# Designing a minibinder against tRNA-intron lyase

The target was tRNA-intron lyase.

Target sequence: MIKAYIHGDKVIVWDRNSAKKLFNEGYFGKLREDRLELSLFEAFYLQEKGKISVYLGDKKLTLKEFYEYCKKNDYRFHFRYVVYRDLRDKELPTKTGLKFGCDFRVYERGVHPLKRGKKSVREHTKWVVFCVPEGFKFSFQELARAVRLAHTIRAQMLWAVVSKDEKVKYFQVKFFKP

Starting minibinder sequence: KKITPEFKAGNIFFEIDEDGNLDIILSFDNYSITLSDFDSDDYEFSASDDDDNLSVKFKTKDGDIYEIGELDF

All structures and binding effects described here were predicted by computation, and none is an experimental result.

1. The first design combined L26M, Y66E and E67N. Binder strand residues L26 and Y66 had rested against target W159 and F171, and target F140, V147 and F175, respectively, while E67 paired with the backbone of target K174. The modelled interaction became much weaker, and no reliable pose emerged. Placing a charge at position 66, among hydrophobic groups, was a plausible cause.

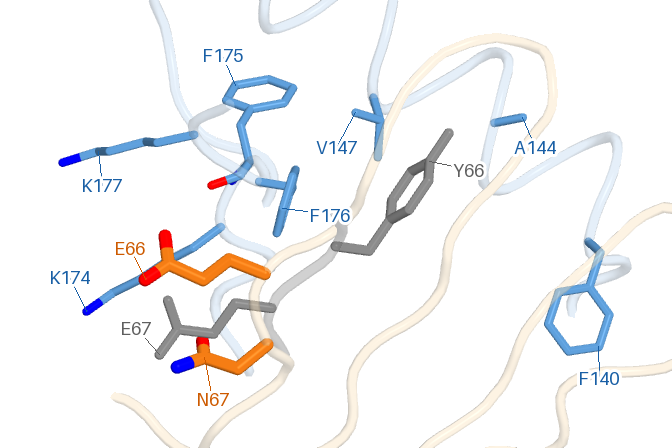
Y66E and E67N near target F140, V147, K174 and F175, with old side chains in gray, new ones in orange and target residues in blue. Each close-up shows one of several predicted models, with close polar atoms joined by dashes; the text follows the consensus of the predictions, so the two can differ.

2. Y43M, D62E and E70D altered residues that had, in order, contacted target F140, grazed target P178 and formed a salt bridge with target K169. Modelled strength was essentially unchanged. All three contacts persisted, as suited substitutions that preserved charge or hydrophobicity.

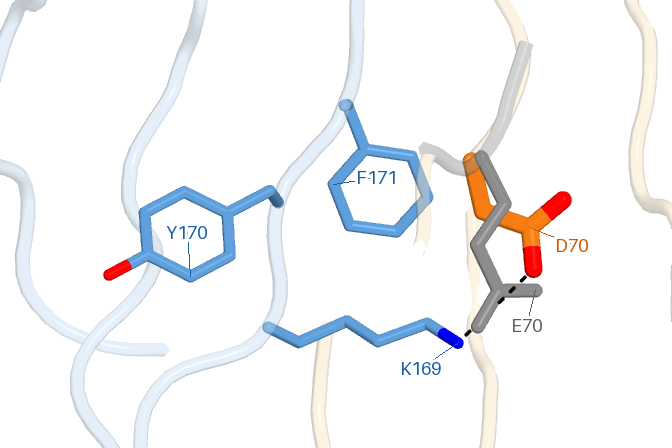
E70D beside target K169, Y170 and F171.

3. N30F and S32T, at positions near target E134 and G135, accompanied Y66A, which removed the ring lying against target F140, V147 and F175. The modelled interaction weakened. Binder F30 found little to touch and T32 kept its backbone hydrogen bond, but A66 only brushed target V147 and K174. Alanine was probably too small to cover this hydrophobic patch.

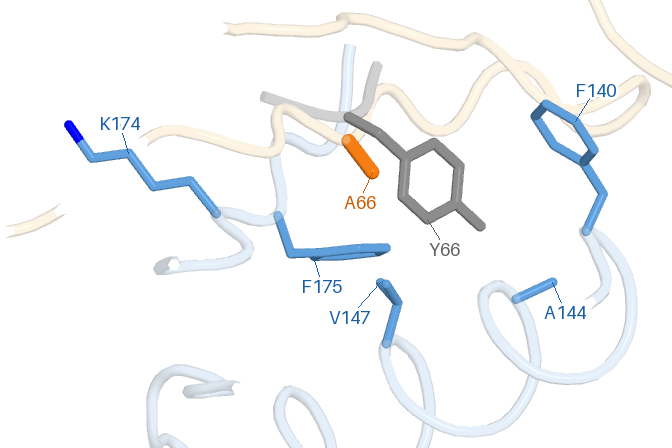
Y66A with target F140, V147, K174 and F175.

4. This design carried L26Q, D37L and D64T. The original residues had lain against target W159 and F171, at the edge of target S139, and against target F175, respectively. A weaker modelled interaction resulted. Binder L37 reached target F138 and F140, and T64 stayed on F175, but Q26 lost W159. Other designs shed that contact harmlessly, so a polar amide among aromatic rings was the likelier liability.

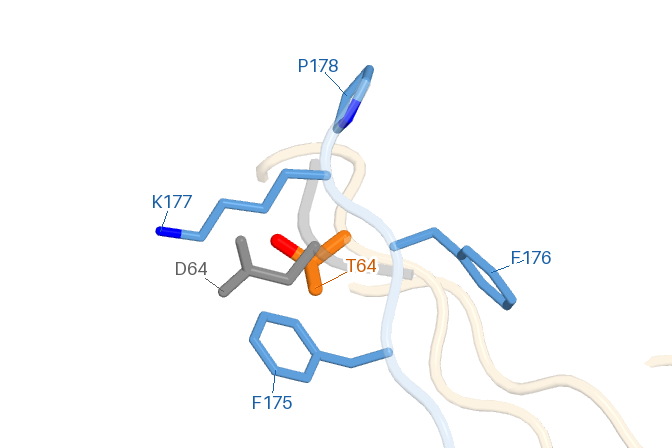
D64T near target F175, F176, K177 and P178.

5. S32Y, F58L and F73Y came next. Binder S32 had paired with target G135, F58 had contacted target F140, and the terminal F73 had occupied a pocket of target L87, K90, L92, W127, L158 and Y170. The modelled interaction was far weaker, with no dependable pose. The added hydroxyl may have suited that largely nonpolar pocket poorly, although the bulk of binder Y32 could also have interfered.

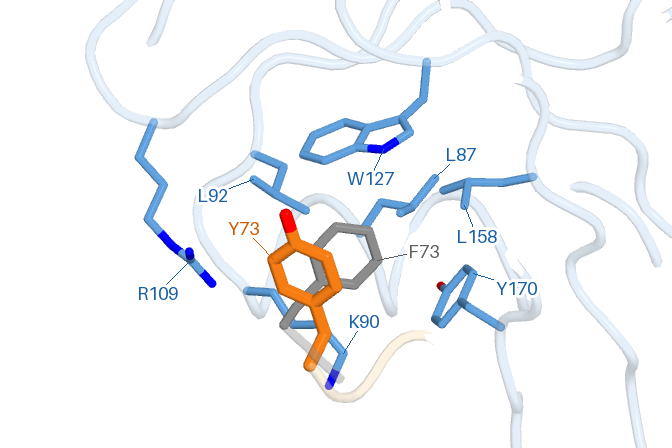
F73Y among target L87, K90, L92, W127, L158 and Y170.

6. D23E lengthened the salt-bridge partner of target K137, and L26F enlarged the residue against target W159 and F171. The modelled interaction held about level. Glutamate kept the bridge, whereas binder F26 only skimmed target F171, so the extra ring brought no extra packing.

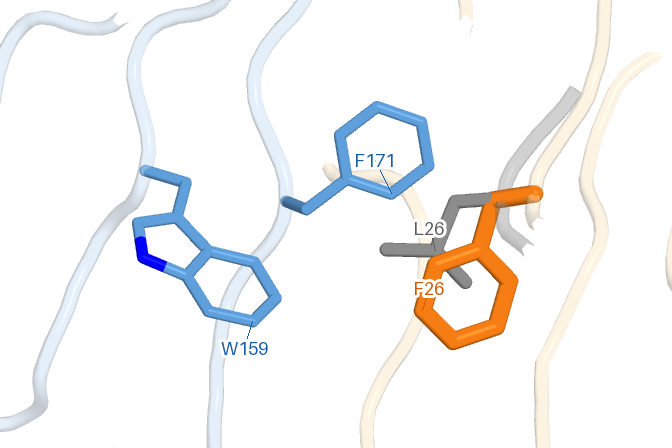
L26F beside target W159 and F171.

7. Y66H, I68L and G69H all fell in the binder's last strand, where Y66 had covered target F140, V147 and F175, I68 had touched target V173, and G69 had paired with target Q172. The modelled interaction grew weaker and the pose became uncertain. A smaller, more polar ring at 66 and the loss of strand-favoring isoleucine were both possible reasons.

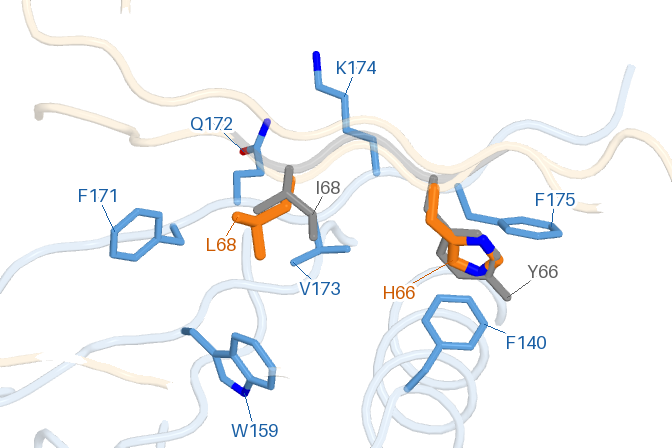
Y66H and I68L near target F140, V173 and F175.

8. D64E was paired with L71K. Binder D64 had lain against target F175, and L71 against target W127, L158, Y170 and Q172. Little changed in the modelled strength. Binder E64 added a salt bridge to target R148, while K71 kept its backbone bond to target Y170 and all the packing except that on Q172. Lysine's long hydrocarbon stem apparently stood in for leucine.

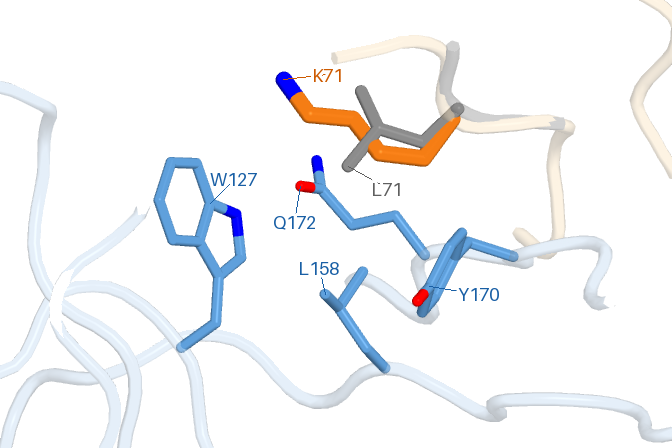
L71K with target W127, L158, Y170 and Q172.

9. I33V shortened a strand residue touching target F138 and W159, and G69R added a side chain where the backbone paired with target Q172. The modelled interaction was neither clearly stronger nor weaker. Binder V33 exchanged target F138 for V161, and R69 kept the pairing. Position 69 seemed to contribute mainly through its backbone.

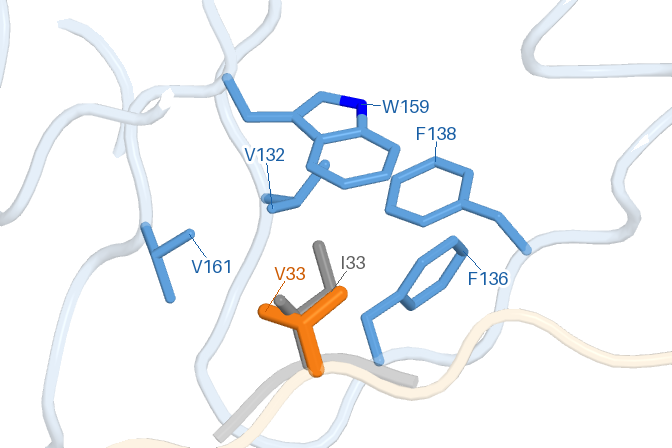
I33V among target V132, F138, W159 and V161.

10. I33P, G63W and F73W replaced residues that had, respectively, contacted target F138 and W159, grazed target P178, and filled the pocket by target W127. The modelled interaction weakened sharply, leaving no trustworthy pose. Proline lacks an amide hydrogen and probably disrupted the binder strand, while either tryptophan may have been too bulky.

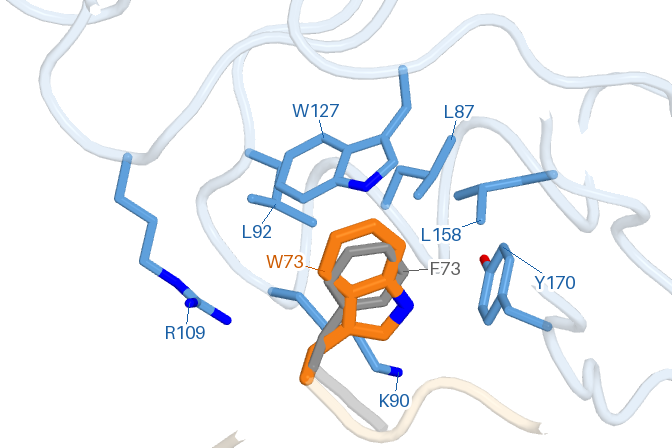
F73W at the pocket of target L87, K90, L92, W127 and Y170.

11. F38I changed a loop residue lying on target F140, and E70T removed the charge that bridged to target K169. The modelled interaction became stronger, and this design became the parent sequence. Binder I38 scarcely reached target F140, but L35 now packed there, and T70 stayed against target K169 and F171. The salt bridge thus appeared dispensable. Threonine's preference for strands may have helped, although the contacts did not explain the gain.

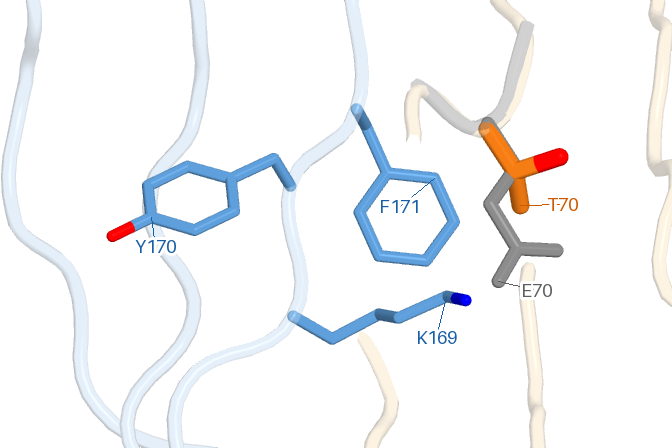
E70T beside target K169, Y170 and F171.

12. Y31G, G69D and F73L were introduced together. Binder Y31 had spread across target V161, S163 and K167 to K169, G69 had paired with target Q172, and F73 had filled the terminal pocket. The modelled interaction strengthened, and all three were carried forward in a new parent sequence. Binder G31 made almost no contact, but nearby F28 and N30 gained target V161 and S163. Binder D69 kept its pairing, and L73 retained target K90, L92, W127 and Y170. Removing the tyrosine may have let the neighboring turn settle closer, though no substitution was tested alone.

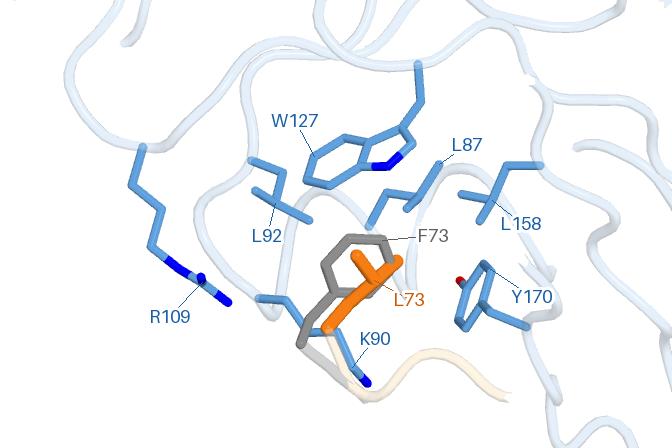
F73L with target K90, L92, W127 and Y170.

13. This design combined E15L, L26F and Y43F. In the parent sequence, L26 touched target F171, while E15 and Y43 had no lasting contact. The modelled interaction stayed much the same. Binder L15 and F43 remained off the interface, and F26 reached both target W159 and F171. As in design 6, the larger residue at 26 offered no evident advantage.

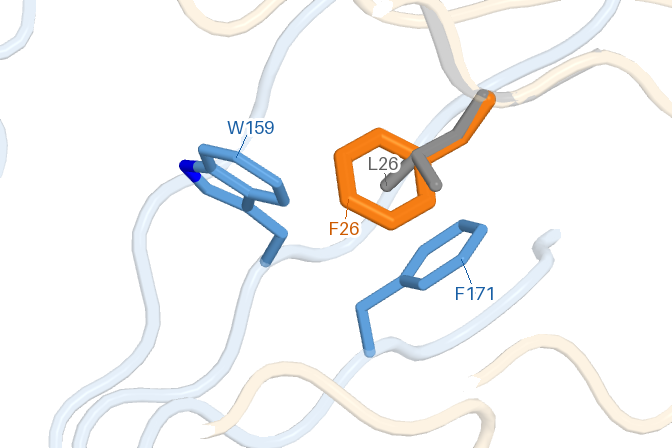
L26F against target W159 and F171.

14. F58R, Y66F and L71K changed two rings that had contacted target F140 and a leucine that had lain on target W127, L158 and Q172. Modelled strength fell steeply, and no credible pose was found. Because L71K had been tolerated in design 8 and Y66F kept its ring, the arginine charge beside target F140 was the leading suspect.

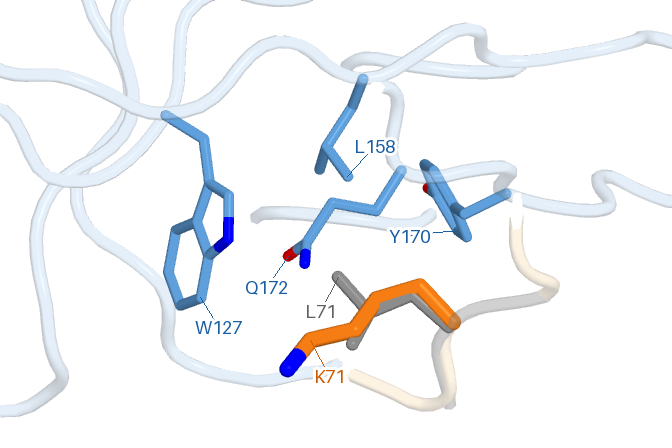
L71K near target W127, L158, Y170 and Q172.

15. G31Y, T34V and E67Y affected three strand positions. Binder G31 had grazed target E134, T34 had paired with target F136 and F138 and touched K137, and E67 had paired with target K174. The modelled interaction was much weaker. Yet the pairings survived, binder Y67 gained target F176, and Y31 regained target S163 and K167 to K169. Binder F28 and L35 lost target V161 and F140, respectively. Tyrosine at 31 may have displaced better packing, consistent with design 12, but the contacts hardly accounted for so large a decline.

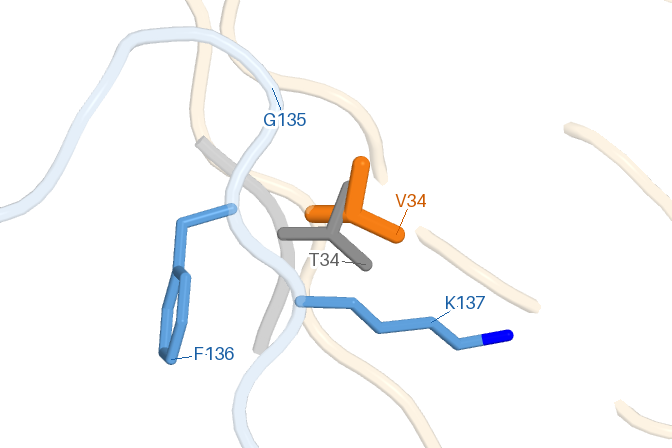
T34V beside target G135, F136 and K137.

16. P5E, Y43F and F58L were applied to the parent sequence. Of the old residues, all in strands, only F58 had steadily touched the target, at F140. A stronger modelled interaction followed, making this the new parent sequence. Binder F43 and L58 both packed against target F140, while I38 and T60 withdrew from it. Y43F had brought no such contact in design 13, so the smaller leucine perhaps made room for the ring. Binder E5 stayed off the interface, although replacing proline could have steadied its strand.

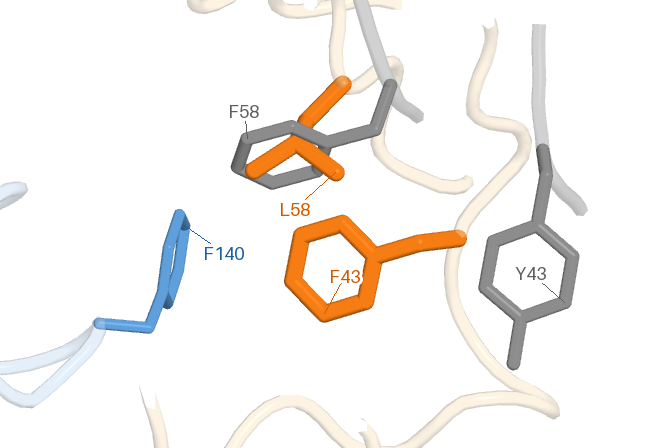
F58L and Y43F around target F140.

17. F28Y, D37K and F43L altered residues that had contacted target V161, K169 and F171, target S139, and target F140, respectively. The modelled interaction turned weaker, so the parent sequence was retained. Binder L43 still touched target F140, but Y28 lost target V161 and K37 made no lasting contact. A hydroxyl in a hydrophobic site, or the charge reversal, may have been responsible.

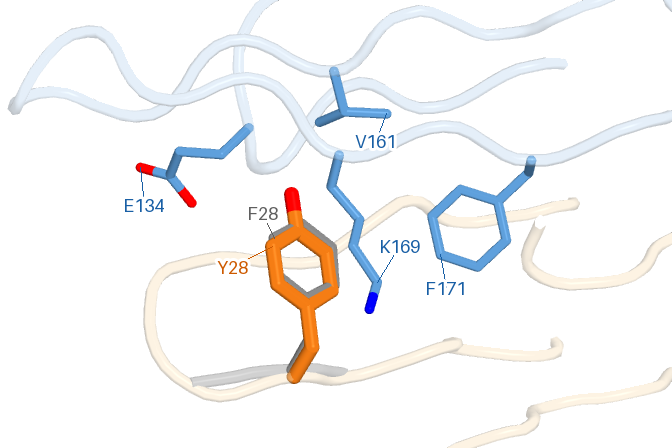
F28Y with target E134, V161, K169 and F171.

Design 16 was the best overall, with a confidently predicted interface and a modelled interaction far stronger than at the start. It carried P5E, Y31G, F38I, Y43F, F58L, G69D, E70T and F73L.

Final sequence: KKITEEFKAGNIFFEIDEDGNLDIILSFDNGSITLSDIDSDDFEFSASDDDDNLSVKLKTKDGDIYEIDTLDL

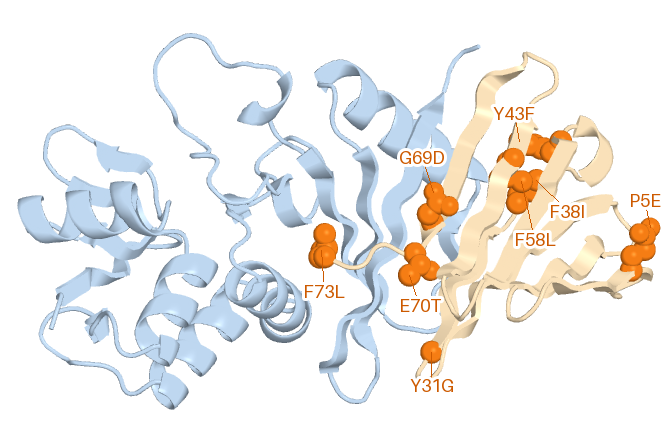
The final complex, with the target in pale blue, the binder in pale orange and side chains differing from the start as orange spheres.

The predictions favored a binder that paired backbone to backbone along two target edges: binder 32 to 36 with target G135 to F140, and binder 65 to 71 with target Y170 to F176. Between these edges, they favored hydrophobic side chains. Binder L26, F28, I33, L35 and I68 covered the surface around target W159 and F171, while L35, F43, L58 and Y66 surrounded target F140. Leucines at binder 71 and 73 suited the pocket by target W127 and Y170, and glycine at 31 accompanied a predicted gain. Salt bridges seemed secondary, since one was lost and another added without a clear predicted cost or benefit, respectively.

The predictions argued against proline in a pairing strand, charge at binder 58 or 66, larger or more polar rings at 28 and 73, and tyrosine at 31. Every design that replaced binder Y66 was modelled as weaker. Because substitutions always came in groups, these preferences remained inferences.